User: The target is L-rhamnose mutarotase from Phaeobacter sp. HF9A: MIQRVGRVIGIKPEGIARYKELHSKPWPEIIERLKERNIQNFSIFLREPENLLFSYWEYTGSDYEADFARNSEDQQSKEWWNITSSLQSPLDSKAKDDWWSPMEQVFFQE

The starting binder is a nanobody: QVQLQESGGGLVQAGGSLRLSCAASGSISSLSVMGWYRQAPGKQREFVAISAKRYIFYAGSVKGRFTISRDNAKNTVYLQMNSLEPEDTAVYYCNVFYNRRDYWGQGTQVTVSA

Backbone model:
Amino acid sequence: MIQRVGRVIGIKPEGIARYKELHSKPWPEIIERLKERNIQNFSIFLREPENLLFSYWEYTGSDYEADFARNSEDQQSKEWWNITSSLQSPLDSKAKDDWWSPMEQVFFQE
Amino acid sequence: QVQLQESGGGLVQAGGSLRLSCAASGSISSLSVMGWYRQAPGKQREFVAISAKRYIFYAGSVKGRFTISRDNAKNTVYLQMNSLEPEDTAVYYCNVFYNRRDYWGQGTQVTVSA
């Protein structure tokens, strides 16, 4: 069963141009890690002037927690996520341990 | 825990050069994103440059004139600023980001006179 994940986070205004450039040519290792995590149809949307990023992806695996825990150990992935995270600004309303904030899916149509 | 101290600011005439240094008081991971930001009076803080292990990026307004570098043995990041313009006048801040935490220096004033 496909799980559909939506999340939101702020982006630092001074980081918008850099964030777009990074994602126009993502590192091949990052694309490989998404596939290894059983992630497909990964999209990120930017809303200005509110400076919000909305991400959507689909998970096709069978053990979500194991897939996400395993992928955090690769040095190149860590460097990429540190760079992209340095440009983001978590919401004031975020849960204590969250970086991106989860969104509830309220509608889906195949 | 990282403390950052900038130095090298000052007054320079347009067309001149300055080199900023930012020394860290603790160990800096090679995975840290290190950078320089600046803020002119009454303006929003703006990005100048970042350096990570595999990646360097500059703001368009400084590309070709400024060069970021780091010396991990000295826990120091540098900003070489050439061909300075009055519009470069600002307080320059060093930043280190790692493990979801930003560390900021207190800033160093750069003033470029016409």

Where does it sit?

Advisor: On a mostly helical site, including target R18, L22 and the stretch from K78 to S86, with K12, W27 and W99 on loops. Numbering is sequential along each chain, not an antibody scheme. The structures are modeled, so every binding effect is a prediction rather than a measurement.

User: Binder L31 in CDR1 touches target K78, E79 and N82, while F97 in CDR3 lies against target N82, S85, S86 and W99. Any binding penalty from L31F/F97L?

Advisor: Yes, a predicted penalty. The variant has no reliable pose. Leucine may cover the target tryptophan less well than a ring does, but either replacement could be responsible.

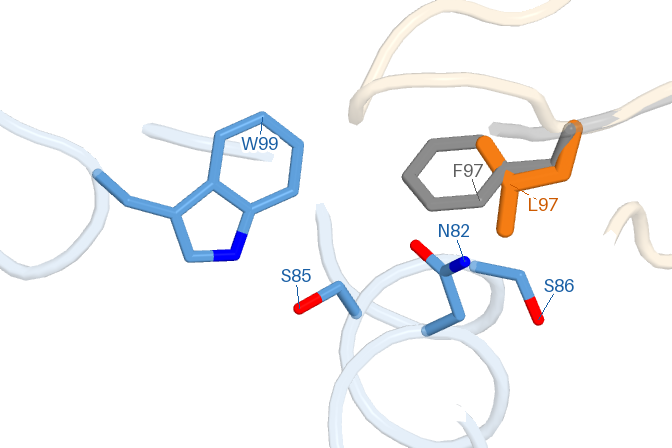
F97L overlaid on the earlier pose near target N82, S85, S86 and W99, with the old side chain gray, the new orange and target residues blue. These views use one predicted model apiece and draw its polar contacts as dashes; the discussion ignores those that don't recur across predictions.

User: Binder A52 in CDR2 rests on target E79 and I83. Is A52V/F97L worse at binding than the start?

Advisor: Yes, it is predicted to be worse. Its placement is uncertain. Valine might crowd the helix, though the recurring F97L is equally suspect.

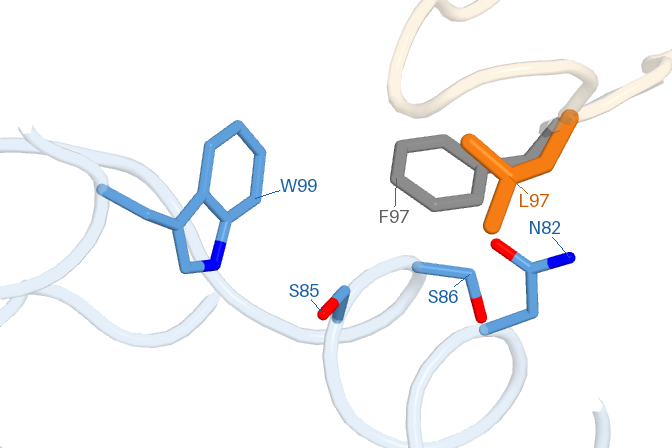
F97L overlaid on the earlier pose, beside target N82, S85, S86 and W99.

User: Binder V33 meets target N82, I83 and S86, and binder F57 meets target R18 and E21. How would you describe the impact of V33I/F57K?

Advisor: Negative, most likely. No clear pose emerges. Isoleucine may be too bulky here, or lysine may be repelled by target R18.

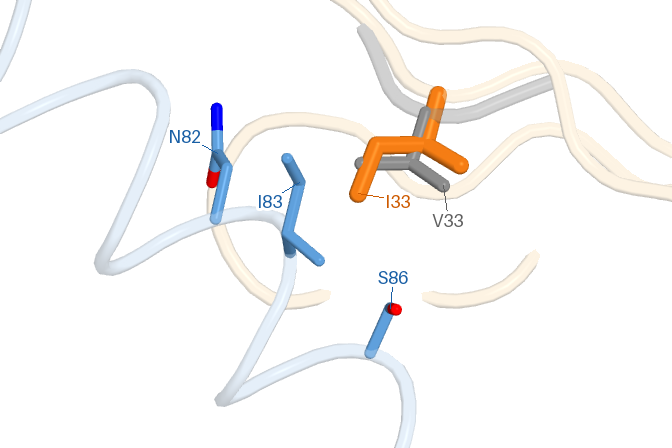
V33I overlaid on the earlier pose, beside target N82, I83 and S86.

User: Binder I50 contacts target R18, and binder Y98 contacts target N82. Does I50Y/Y98N improve complementarity?

Advisor: No, predicted binding worsens. Without a dependable pose, crowding by the larger tyrosine at 50 is only a guess.

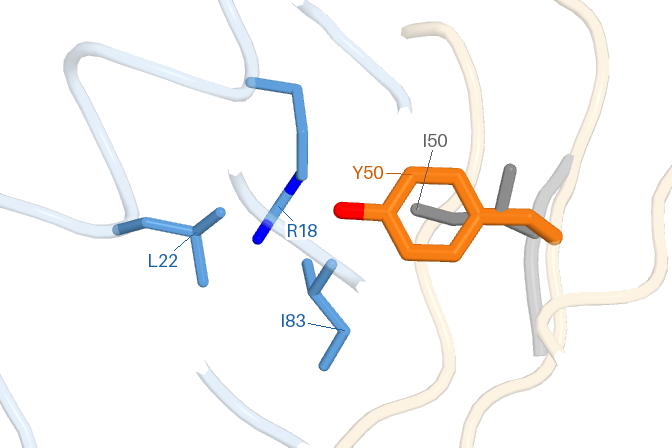
I50Y overlaid on the earlier pose, beside target R18, L22 and I83.

User: Binder R100 leans on target W99, and binder V33 on the helix. Is binding worse or better with V33L/R100I?

Advisor: Worse, by prediction, so the start remains the best design so far. The new contacts are unresolved, but a second larger residue at 33 faring poorly suggests limited room.

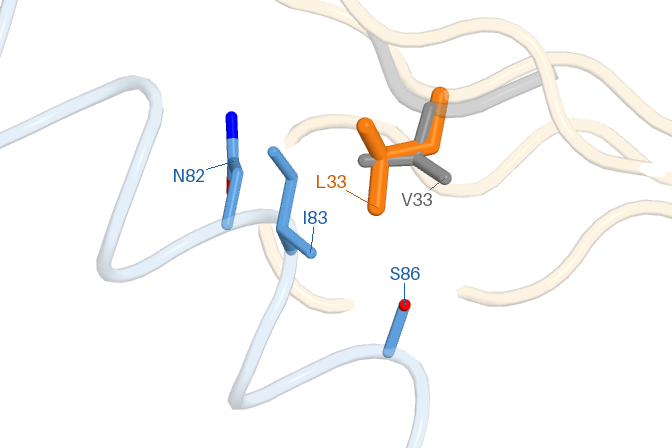
V33L overlaid on the earlier pose, beside target N82, I83 and S86.

User: In CDR2, R54 touches target W27, forms a salt bridge with E29 and has a backbone hydrogen bond to E79. Binder Y58 has no lasting contact. What would you anticipate from R54H/Y58D?

Advisor: A predicted improvement, making this the best design so far. H54 gives up target W27 and E29 but keeps the backbone bond, adding packing and another hydrogen bond to E79. The compact histidine may suit that carboxylate, although D58, still without a steady contact, could help indirectly.

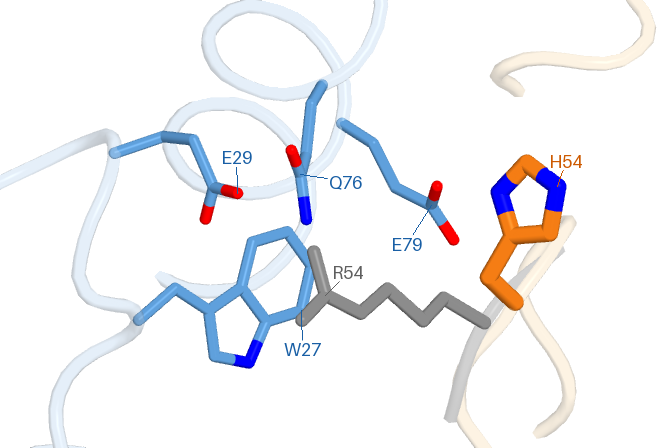
R54H with target W27, E29, Q76 and E79.

User: Binder Y55 now hydrogen-bonds to target E21 and rests on L22 and I83, while binder H54 holds target E79. Any penalty from H54R/Y55K?

Advisor: Yes, a large predicted one. The binder cannot be placed reliably. Besides undoing the histidine, the variant puts a charge where a ring covered hydrophobic residues, which is probably costly.

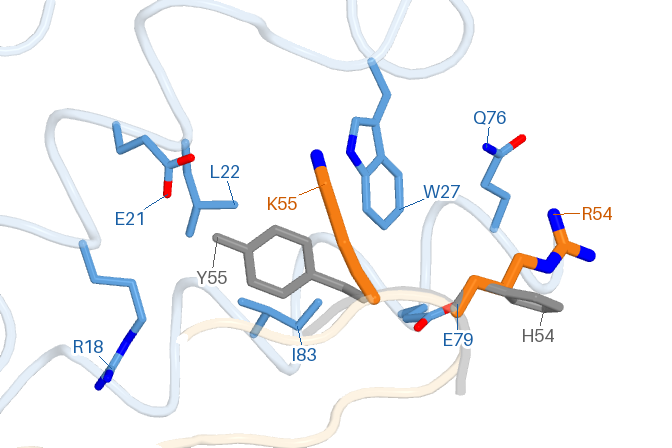
H54R/Y55K overlaid on the earlier pose, beside target R18, E21, L22, W27, Q76, E79 and I83.

User: In CDR3, Y98 only grazes target N82, and R100 lies on target W99. Is Y98N/R100I worse than the best design so far?

Advisor: Yes, it is computed to be far worse. No trustworthy pose explains why, though arginine can stack on tryptophan in a way isoleucine cannot.

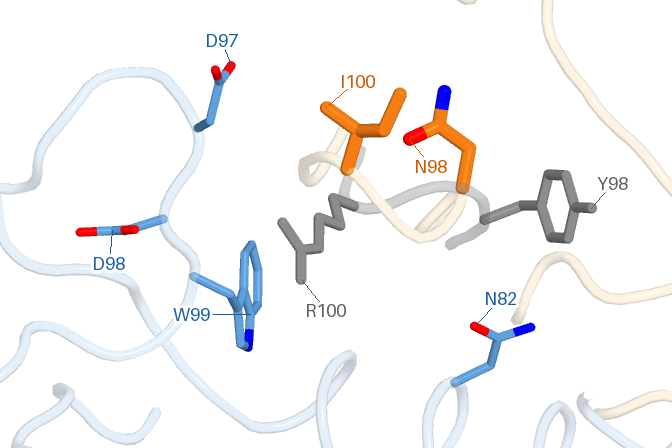
Y98N/R100I with target N82, D97, D98 and W99.

User: Binder A52 faces target E79 and I83, and binder F97 covers target S85, S86 and W99. What is the impact of A52H/F97T?

Advisor: Strongly negative, most likely. The pose is uncertain. Histidine may overfill a tight spot, while threonine may leave a broad surface uncovered.

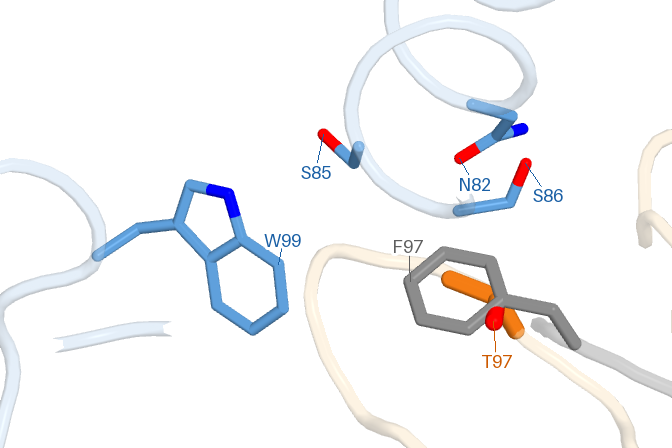
F97T with target N82, S85, S86 and W99.

User: Binder L31 sits against target K78 and E79, and binder F57 against target R18 and E21. Does L31M/F57G improve complementarity?

Advisor: Yes, predicted binding improves greatly, and both replacements carry forward. M31 keeps the packing and makes a backbone hydrogen bond to target N82. G57 only brushes target R18, which now hydrogen-bonds to binder Y55. Flexible methionine may fit the helix better, or removing the ring may let the arginine and tyrosine meet.

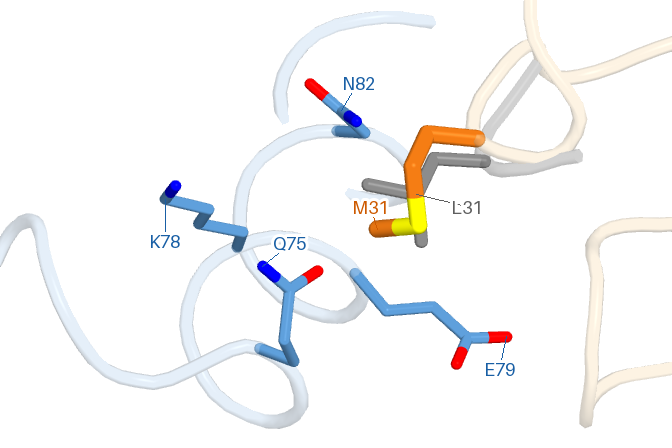
L31M with target Q75, K78, E79 and N82.

User: Starting from those contacts at binder M31 and G57, is binding worse or better with M31L/G57Y?

Advisor: Much worse, in the prediction. L31 retains target K78 and the N82 bond but loses E79. Y57 contacts target R18 and E21 and hydrogen-bonds to the latter, so added contacts need not mean a better design. Leucine at 31 and a ring at 57 return together, leaving their effects inseparable.

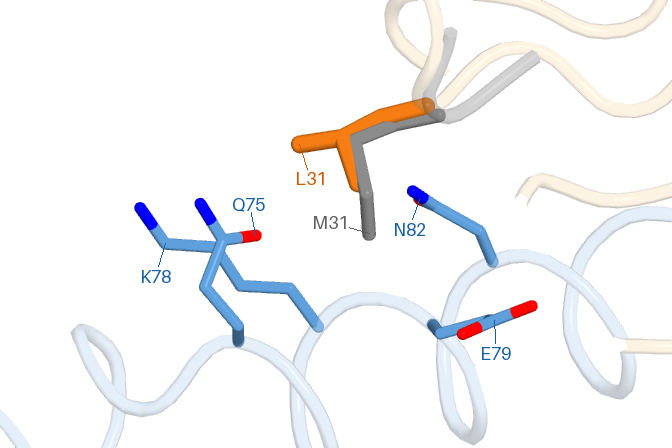
M31L with target Q75, K78, E79 and N82.

User: Binder V33 still meets target N82, I83 and S86. Binder Y55 bonds to target R18 and nestles against L22, W27 and I83. What would you expect from V33Y/Y55A?

Advisor: A steep predicted decline. There is no convincing pose. Tyrosine plausibly crowds position 33, and alanine cannot fill the space at 55.

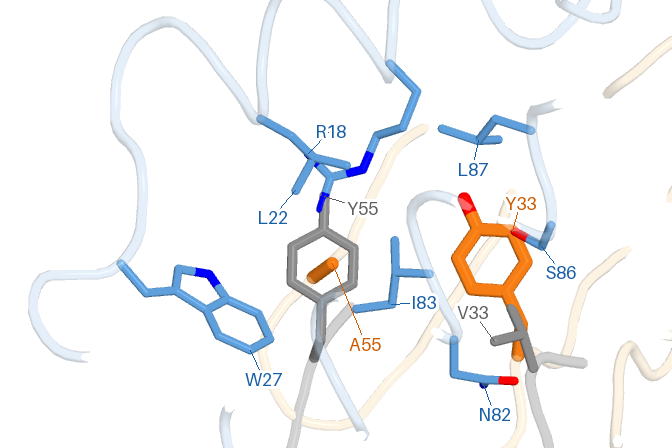
V33Y/Y55A with target R18, L22, W27, N82, I83, S86 and L87.

User: Y55K/F97Y changes the binder rings facing target L22 and W99, respectively. Any binding penalty?

Advisor: Yes, a heavy one is predicted. The contacts cannot be read reliably. Lysine again seems ill suited to the hydrophobic patch, so the extra hydroxyl at 97 cannot be judged alone.

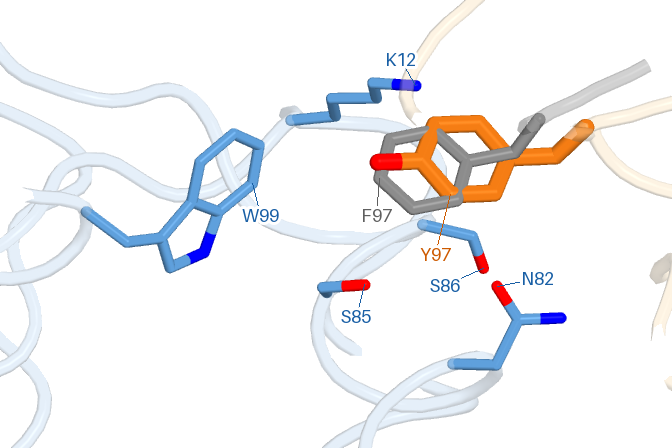
F97Y with target K12, N82, S85, S86 and W99.

User: Is Y55S/F97P, replacing those same rings, worse than the best design so far?

Advisor: Yes, far worse as modeled. The binder shifts: S55 touches target W27 and hydrogen-bonds to E79, while P97 meets target N82 and I83. Other contacts form, but binder M31 loses target K78, E79 and N82. The rings may therefore help set the binder's position.

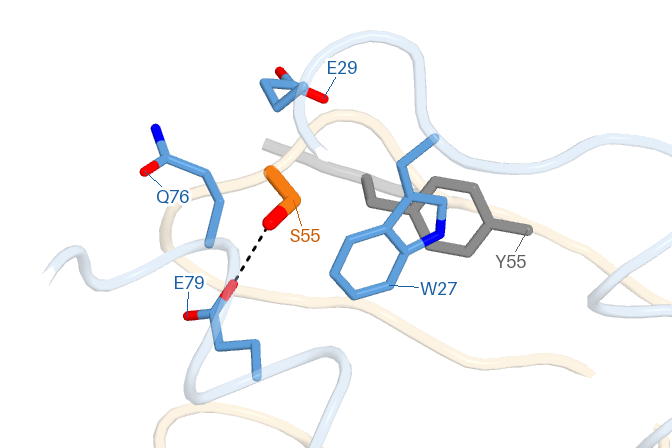
Y55S with target W27, E29, Q76 and E79, the old binder overlaid on the new pose.

User: Binder H54 hydrogen-bonds to target E79, and binder F97 covers target S85, S86 and W99. How would you describe the impact of H54V/F97M?

Advisor: Very negative, most likely. No firm placement emerges. Valine has no side-chain hydrogen bond to offer and methionine has no flat ring, so either loss could matter.

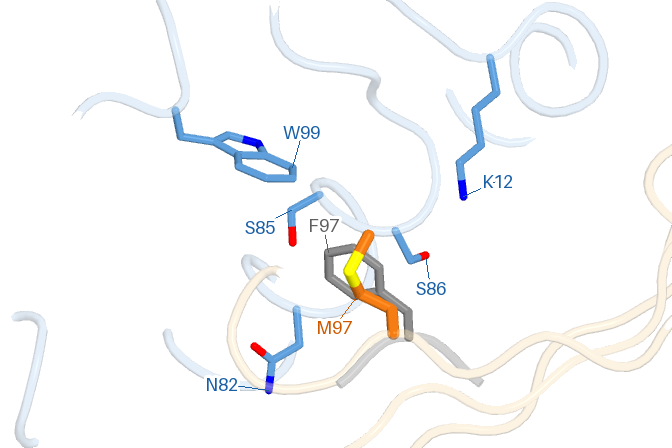
F97M with target K12, N82, S85, S86 and W99.

User: Binder K53 has a backbone hydrogen bond to target E79, and D102 in CDR3 forms a salt bridge with target K12. Does K53L/D102E improve complementarity?

Advisor: Yes, predicted binding improves, and both replacements are kept. Both interactions persist. Binder Y98 gains packing and N99 a backbone hydrogen bond with target N82, while binder M31 loses its bond there and reaches target Q75. Glutamate's extra length may let CDR3 settle against the helix, but L53 could contribute too.

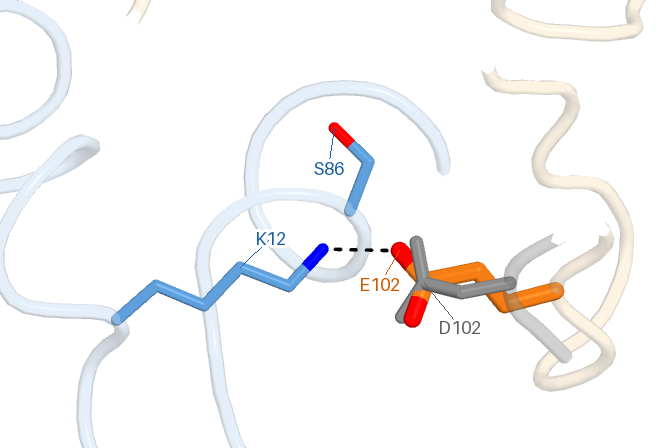
D102E with target K12 and S86.

User: Which design is best overall?

Advisor: The one carrying L31M/K53L/R54H/F57G/Y58D/D102E, with a confidently modeled interface and far better predicted binding than the start: QVQLQESGGGLVQAGGSLRLSCAASGSISSMSVMGWYRQAPGKQREFVAISALHYIGDAGSVKGRFTISRDNAKNTVYLQMNSLEPEDTAVYYCNVFYNRREYWGQGTQVTVSA

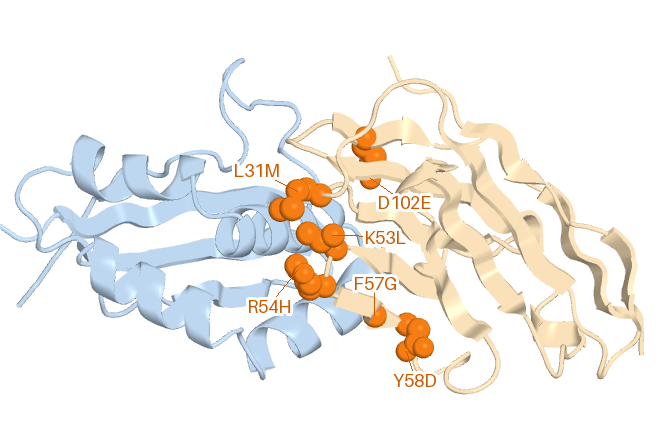
The final complex, with the target pale blue, the binder pale orange and side chains that differ from the start as orange spheres.

User: What does this target want from a binder?

Advisor: Replacements came in pairs, so individual preferences are inferences. The predictions favor two aromatic anchors on the binder: Y55, bonding to target R18 and covering L22, W27 and I83, and F97, spanning target N82, S85, S86 and W99. Small binder residues, V33 and A52, fit against the helix around target I83.

Around that core, they favor flexible methionine at 31 together with glycine at 57, histidine at 54 to hydrogen-bond with target E79, and glutamate at 102 for target K12, accompanied by binder D58 and L53. Binder Y98 and R100 are worth keeping against target N82 and W99.

They disfavor variants that enlarge binder positions 33 or 52, restore a ring at 57 alongside leucine at 31, put a charged or small residue at 55, or give up phenylalanine at 97.